The target is a DNA-deoxyinosine glycosylase from Flavobacterium: MLKQALQPLIDNSTIILIMGTMAGEQSIAKQQYYANRGNLFWKILFAIFEEEFSTSYEDRKALVKKYNIGLWNVLKSCKREGSSDAKITEETINDFESLHKQFPNIKYVFFESKAAAKYFHKHTIPQEGITYITLPSTSGLNAGLTKTEKMEQWKAVAQAVFSKLEG

The starting binder is a nanobody (VHH): QVQLQESGGGLVQPGGSLRLSCAASGRTFSSYYISWFRQAPGKEREFVAVAGRSPSIKFYADSVQGRFTVSRDDAKNTVYLQMNSLKPEDTAVYYCAIRKTLGSRSSILYWGQGTQVTVSS

Predicted starting complex, target first:
């Protein structure tokens, strides 16, 4: 069965784009970003904005919309064993030149992991006028940092929100 | 009704420090967010800092990051802005504001009266 990539969660109000490498199996099956319960993405994102945590994808979409945050992934297609970014081969990337023409208000790109940043820089060049920041993976496979340590670095997302939306 | 009173402003030389306070009467801070804004002559009021309810949740404008520190004392209904390494471009009237959420400008409920900070040699 052909699995479909996640549609970008991006609109004309998006200022901050968060990009993973490629959606995992649970995210593809549910057609929801970061659907795996072991992934800390949503727990961290609600916490850094001091919003009440929710498992509802409708509430999760409302959170990122509220803060002008978009979601996408770096890879358009790849071969991967399971959901591990370490097992990716034959990758192609999404068209970021077209993305930035369609959504010119994006000023920050956060890579959800070092792997996402690696594949982005392997295949394309950063756009002028955009700030690129690499964050530690929120995947449960990233056992090298505690939740608190990951959250501390992920505060950069909220910092960017306040730098652009408040200023 | 809530009234917010800023204090601690004044004249200081470049490189100096000031500590601003924002005290509230008539309402506790515990369920709200407190932010600092500033307005230089001829400019729009701009965000400076916000203190979340948790001590670890603090965010700053790029222009003050690393030099200013926001803190809150909920028992005293007071928020502080420690301003270090002050520059002439920090000259402004500083306002505190109470708000319902961290990032929504529409959630600002009350503004303070402002306190003048002047950084000049």
């Amino acid at each position: 069965m052909l699995k479909q990539a996640l549609q970008p969660l991006i609109d004309n109000s998006t200022i901050i784009l968060i990009m993973g490498t490629m959606a995992g199996e649970q995210s593809i099956a549910k057609q929801q970003y970061y659907a795996n319960r072991g992934n800390l993405f949503w727990k961290i994102l609600f916490a850094i904005f001091e919003e009440e945590f929710s498992t509802s994808y409708e509430d999760r979409k409302a959170l990122v919309k509220k803060y002008n945050i978009g979601l996408w992934n770096v890879l358009k297609s790849c071969k991967r064993e399971g959901s591990s970014d370490a097992k990716i081969t034959e990758e192609t990337i999404n068209d970021f030149e077209s993305l930035h023409k369609q959504f010119p208000n994006i000023k920050y790109v956060f890579f959800e992991s070092k792997a996402a940043a690696k594949y982005f820089h392997k295949h394309t060049i950063p756009q002028e006028g955009i700030t690129y920041i690499t964050l530690p993976s929120t995947s449960g496979l990233n056992a090298g940092l505690t939740k608190t340590e990951k959250m501390e670095q992920w505060k950069a997302v909220a910092q960017a929100v306040f730098s652009k939306l408040e200023g | 009704q809530v009234q917010l009173q800023e204090s601690g402003g004044g004249l200081v030389q470049p490189g100096g420090s000031l500590r601003l306070s924002c005290a509230a009467s008539g309402r506790t801070f515990s369920s709200y967010y407190i932010s600092w804004f500033r307005q230089a002559p001829g400019k729009e009021r701009e965000f400076v800092a916000v203190a979340g309810r948790s001590p670890s949740i603090k965010f700053y404008a790029d222009s003050v990051q690393g030099r200013f520190t926001v803190s809150r004392d909920d028992a005293k209904n007071t928020v502080y802005l420690q301003m270090n390494s002050l520059k002439p471009e920090d000259t402004a009237v500083y306002y505190c504001a109470i708000r319902k959420t961290l990032g929504s400008r529409s959630s600002i409920l009350y503004w303070g009266q402002g306190t003048q900070v002047t950084v000049s040699s």

The site is mostly helical. The binder's CDR1 and CDR2 loops meet at target loop residue E50, binder F59 lies along the target helix from K155 to F162, and CDR3 reaches target E166. Numbering is sequential along each chain and follows no antibody scheme.

Nothing here is measured; every structure and outcome is a prediction. Each trial mutates the best design so far, called the parent, which stays the same unless a mutation is explicitly carried forward.

## Trial 1: L102→F

In CDR3, L102 rests against target F49, E50 and F162. L102→F is predicted to render the binder neither more nor less potent. The ring keeps target F49 and F162 but exchanges E50 for Y67, apparently an even trade.

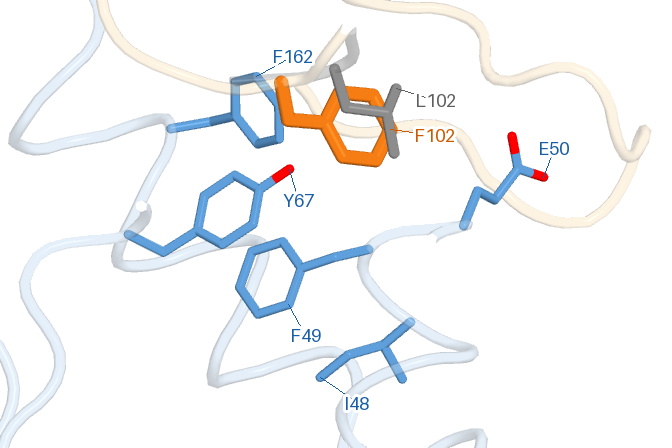
L102→F, with the old side chain gray, the new one orange, and target residues including F49, E50, Y67 and F162 blue. Only one of the repeated predictions is pictured each time, with dashes for its possible hydrogen bonds; a bond that most other predictions lack is treated as absent in the text.

## Trial 2: K100→N

K100, also in CDR3, has no lasting contact with the target. Once K100→N is in the sequence, predicted affinity is higher. Asparagine makes no lasting contact either, so the contacts do not explain the gain. The mutation is carried forward.

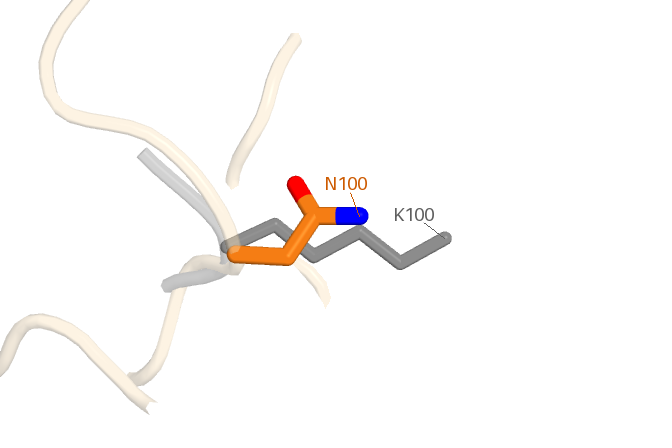
K100→N, with no target residue near enough to draw.

## Trial 3: G52→R

G52 in CDR2 only grazes target E50. If we introduce G52→R, we see far looser predicted binding. The variant cannot be placed reliably on the target. Probably a long side chain has no room here, or the loop needs glycine's backbone freedom.

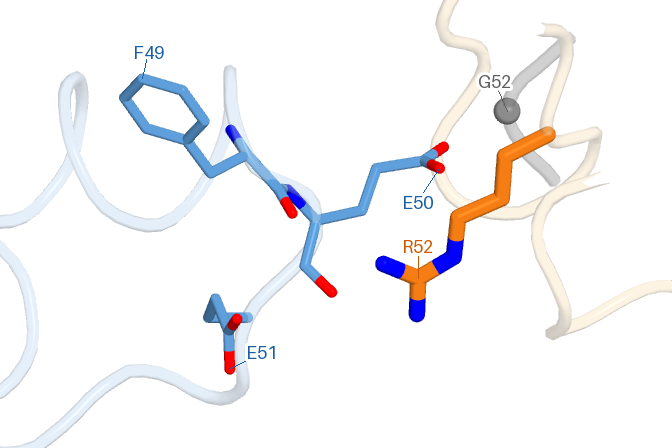
G52→R laid onto the parent's pose, beside target F49, E50 and E51.

## Trial 4: I57→K

I57 in CDR2 nestles against target I48, E50 and K155. The modelled interaction between the target and the I57→K variant suffers greatly. No convincing binding arrangement emerges, perhaps because lysine gives up branched hydrophobic packing and brings positive charge near target K155.

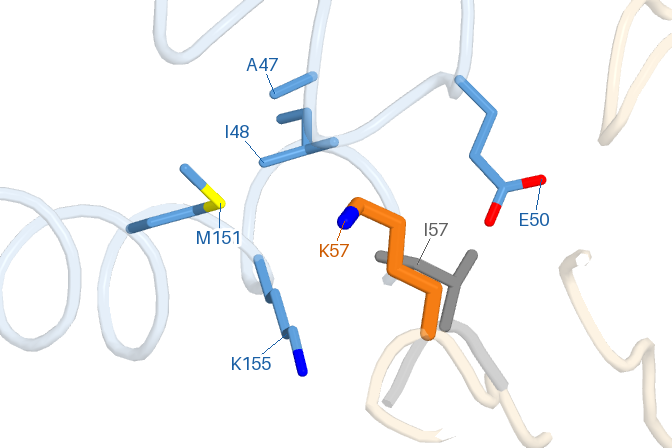
I57→K among target I48, E50 and K155.

## Trial 5: R99→Q

R99 in CDR3 forms a salt bridge with target E166. R99→Q renders the binder less potent in the prediction. Neutral glutamine holds no stable contact, and binder R105 loses its hydrogen bond to the E166 backbone. These losses likely outweigh a new contact between binder F47 and target L165.

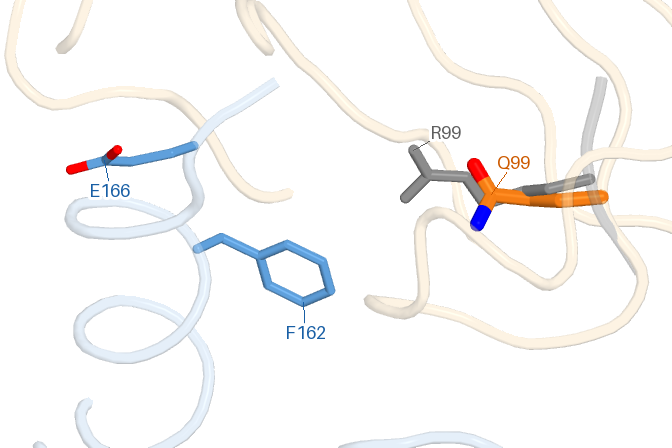
R99→Q near target F162 and E166.

## Trial 6: Y33→H

Y33 in CDR1 lies against target E50 and hydrogen-bonds to its backbone. With Y33→H in the sequence, computed affinity is essentially unchanged. Histidine still touches E50 and bonds to its side chain, so one polar ring seems to substitute for another.

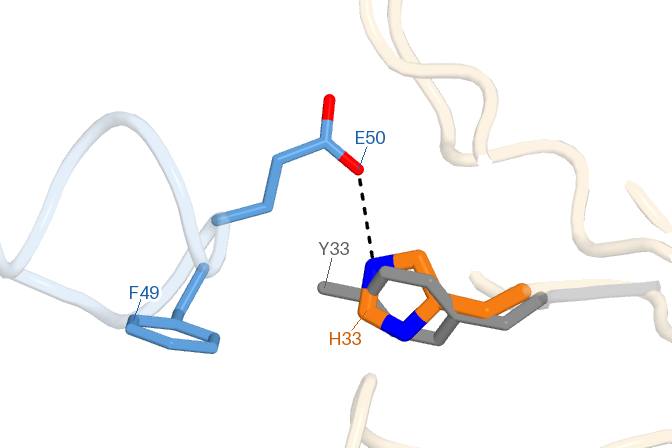
Y33→H beside target F49 and E50.

## Trial 7: S106→P

S106 in CDR3 makes no persistent target contact. If we introduce S106→P, we see tighter predicted binding. Proline settles against target K66, Y67 and L165, and the pose shifts. Binder Y33 trades its bond to the target E50 backbone for bonds to that residue's side chain and the target F49 backbone, and also reaches target F162. Binder D62 releases target S163, and binder L102 leaves target F49.

The new nonpolar packing, perhaps with a stiffer loop, is a plausible cause of the gain. The mutation joins K100→N in the parent.

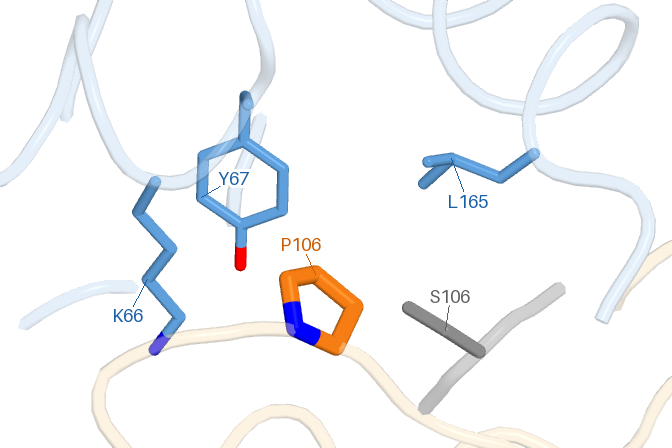
S106→P by target K66, Y67 and L165, with the old binder laid onto the new pose.

## Trial 8: R99→V

In the shifted parent, R99 leans on target F162 and L165. The predicted interaction with the R99→V variant is largely unaffected. Valine keeps target L165, though binder P106 loses it, and binder T101 picks up target F162. Arginine may be easier to replace now that it has no salt bridge to lose.

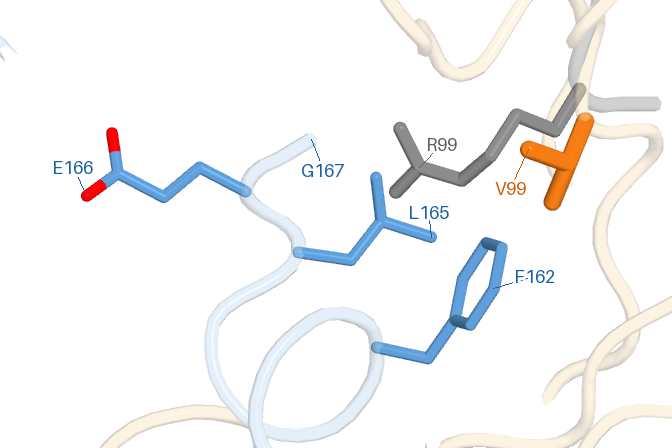
R99→V near target F162, L165 and E166.

## Trial 9: S54→N

S54 in CDR2 hydrogen-bonds to target E50 through both backbone and hydroxyl. Once S54→N is in place, expected affinity is far lower. Only the backbone bond survives, suggesting that the longer amide cannot match the hydroxyl's fit to the carboxylate.

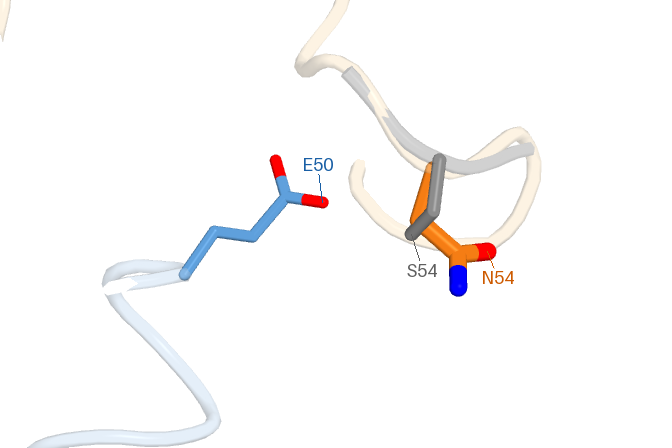
S54→N beside target E50.

## Trial 10: F59→W

F59 in CDR2 spans target K155, A158, Q159 and F162. With F59→W in the sequence, predicted affinity is much lower. Tryptophan loses K155 while keeping the others; its larger ring probably sits less snugly along the helix.

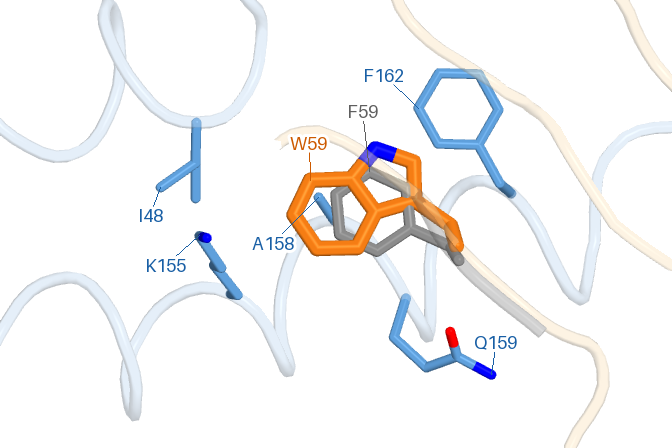
F59→W against target K155, A158, Q159 and F162.

## Trial 11: Y33→K

Y33 now bonds to target E50 and the F49 backbone, with its ring against target E50 and F162. If we introduce Y33→K, we see looser modelled binding. Lysine keeps the F49 bond and adds one to target Y67, but the ring's packing and the E50 bond disappear. Binder S54 also loses its side-chain bond to E50, and binder P106 leaves target L165. Since histidine is tolerated in the earlier pose, a polar ring seems more useful here than positive charge.

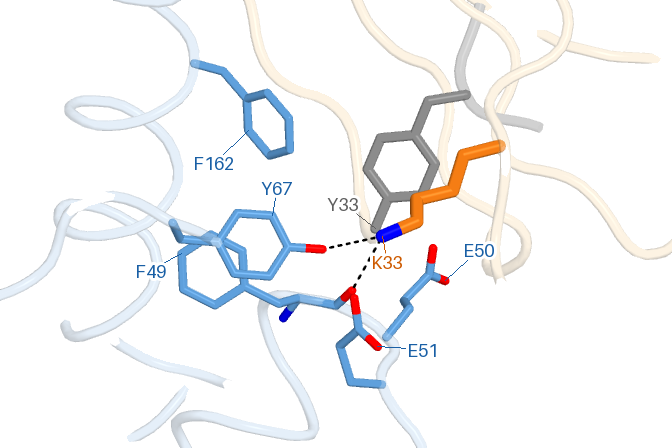
Y33→K among target F49, E50, Y67 and F162.

## Trial 12: F59→V

The parent's F59 covers the target helix from K155 to F162. The computed interaction between the target and the F59→V variant suffers. Valine reaches only target A158 and Q159, although binder R99 gains a bond to the target F162 backbone. With larger and smaller replacements both falling short, phenylalanine appears well sized for this surface.

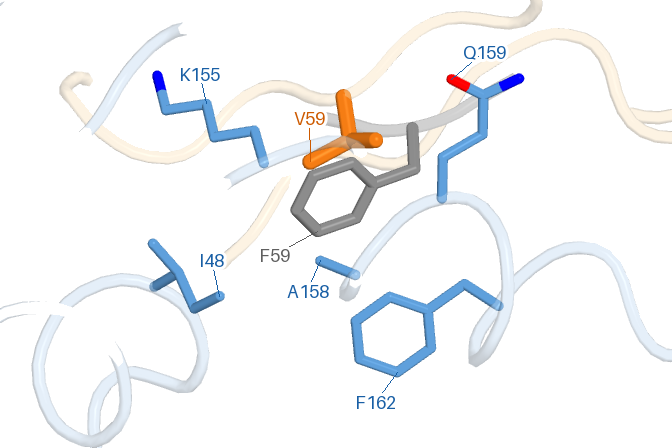
F59→V beside target K155, A158, Q159 and F162.

## Trial 13: S54→W

S54 offers its hydroxyl and backbone to target E50. S54→W is predicted to render the binder far less potent. Tryptophan retains the backbone bond and lies against E50, but the side-chain bond is gone. As with asparagine, losing the small hydroxyl is the likely cost.

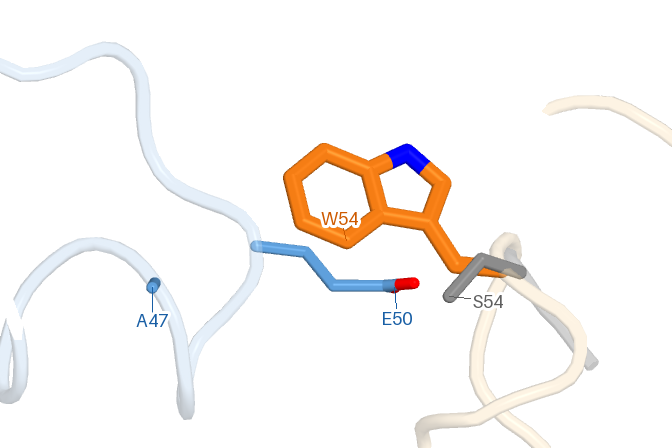
S54→W near target A47 and E50.

## Trial 14: G103→F

G103 in CDR3 bonds through its backbone to target K66. Once G103→F is in the sequence, modelled affinity is far lower. Phenylalanine finds no lasting partner, and binder P106 loses target K66, Y67 and L165, while binder R53 gains a bond to the target F49 backbone. Glycine probably permits the loop shape that seats the proline.

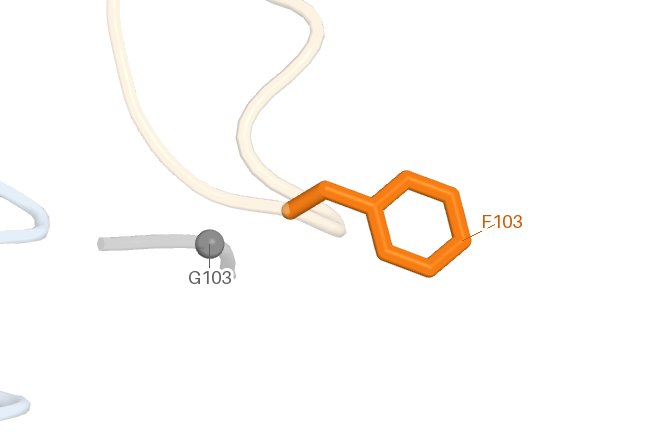
G103→F, with the old binder laid onto the new pose and no target residue near enough to draw.

## Trial 15: R53→A

R53 in CDR2 presses against target E50 and hydrogen-bonds to it through both its own backbone and its side chain. If we introduce R53→A, we see much looser predicted binding. Alanine preserves only the bond from its backbone. A methyl group is presumably too short to replace arginine's packing, and it cannot bond to the target backbone as arginine does.

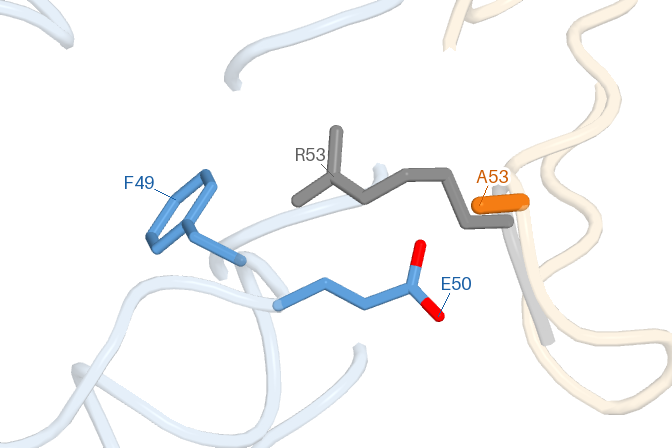
R53→A beside target F49 and E50.

## Trial 16: P106→I

P106 sits against target K66, Y67 and L165. The predicted interaction with the P106→I variant is about the same. Isoleucine keeps these partners, adds target F162, and forms a backbone-to-backbone bond with K66. Binder R105 gains a salt bridge to target D11 and bonds to target S13 and the K65 backbone. The contacts do not explain why these additions bring no gain, but either nonpolar residue seems to suit the patch.

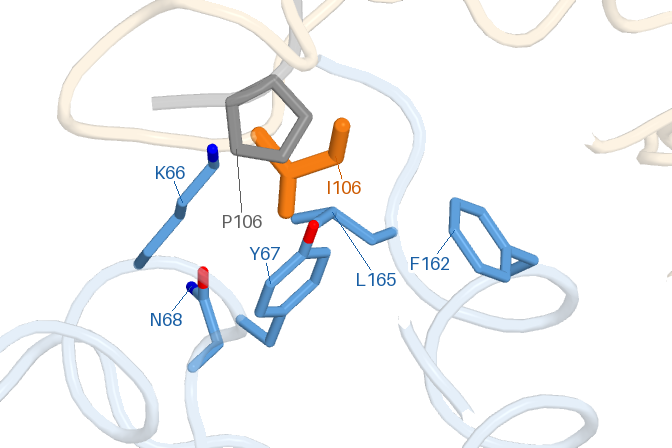
P106→I among target K66, Y67, F162 and L165.

## Trial 17: R53→N

The parent's R53 holds target E50 through packing and hydrogen bonds. R53→N renders the binder far less potent in the prediction. No dependable placement on the target is found. Together with alanine, this suggests that arginine's reach matters and polarity alone is insufficient.

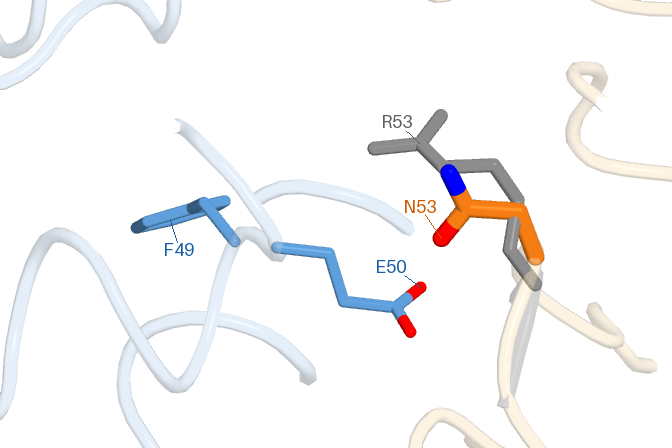
R53→N laid onto the parent's pose, near target F49 and E50.

## What the target wants

The best design carries K100→N and S106→P: QVQLQESGGGLVQPGGSLRLSCAASGRTFSSYYISWFRQAPGKEREFVAVAGRSPSIKFYADSVQGRFTVSRDDAKNTVYLQMNSLKPEDTAVYYCAIRNTLGSRPSILYWGQGTQVTVSS

It is predicted to bind far better than the start, with moderate confidence in the modelled interface.

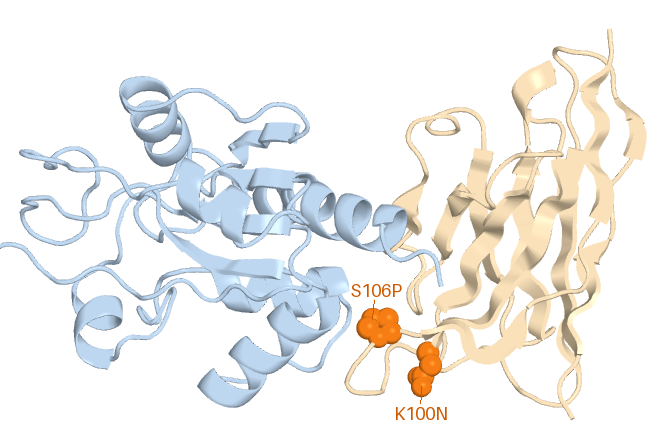
The final complex, with the target pale blue, the binder pale orange, and the side chains from K100→N and S106→P as orange spheres.

Around target E50, the predictions favor a hydrogen-bond network built from a polar ring at binder position 33, a long arginine at 53 and a small serine at 54. Beside it they favor fitted hydrophobic side chains: binder I57 against target I48, and binder F59 along the helix bearing target F162.

In CDR3, they favor proline or isoleucine at 106 to cover target K66, Y67 and L165, and asparagine over lysine at 100, for reasons the contacts leave open. Binder position 99 appears to need arginine while it bridges to target E166, but accepts valine in the final pose.

The changes the predictions disfavor in the binder are bulk at G52 or G103, lysine at 33 or 57, a shorter side chain at 53, a larger one at 54, and resizing F59 in either direction.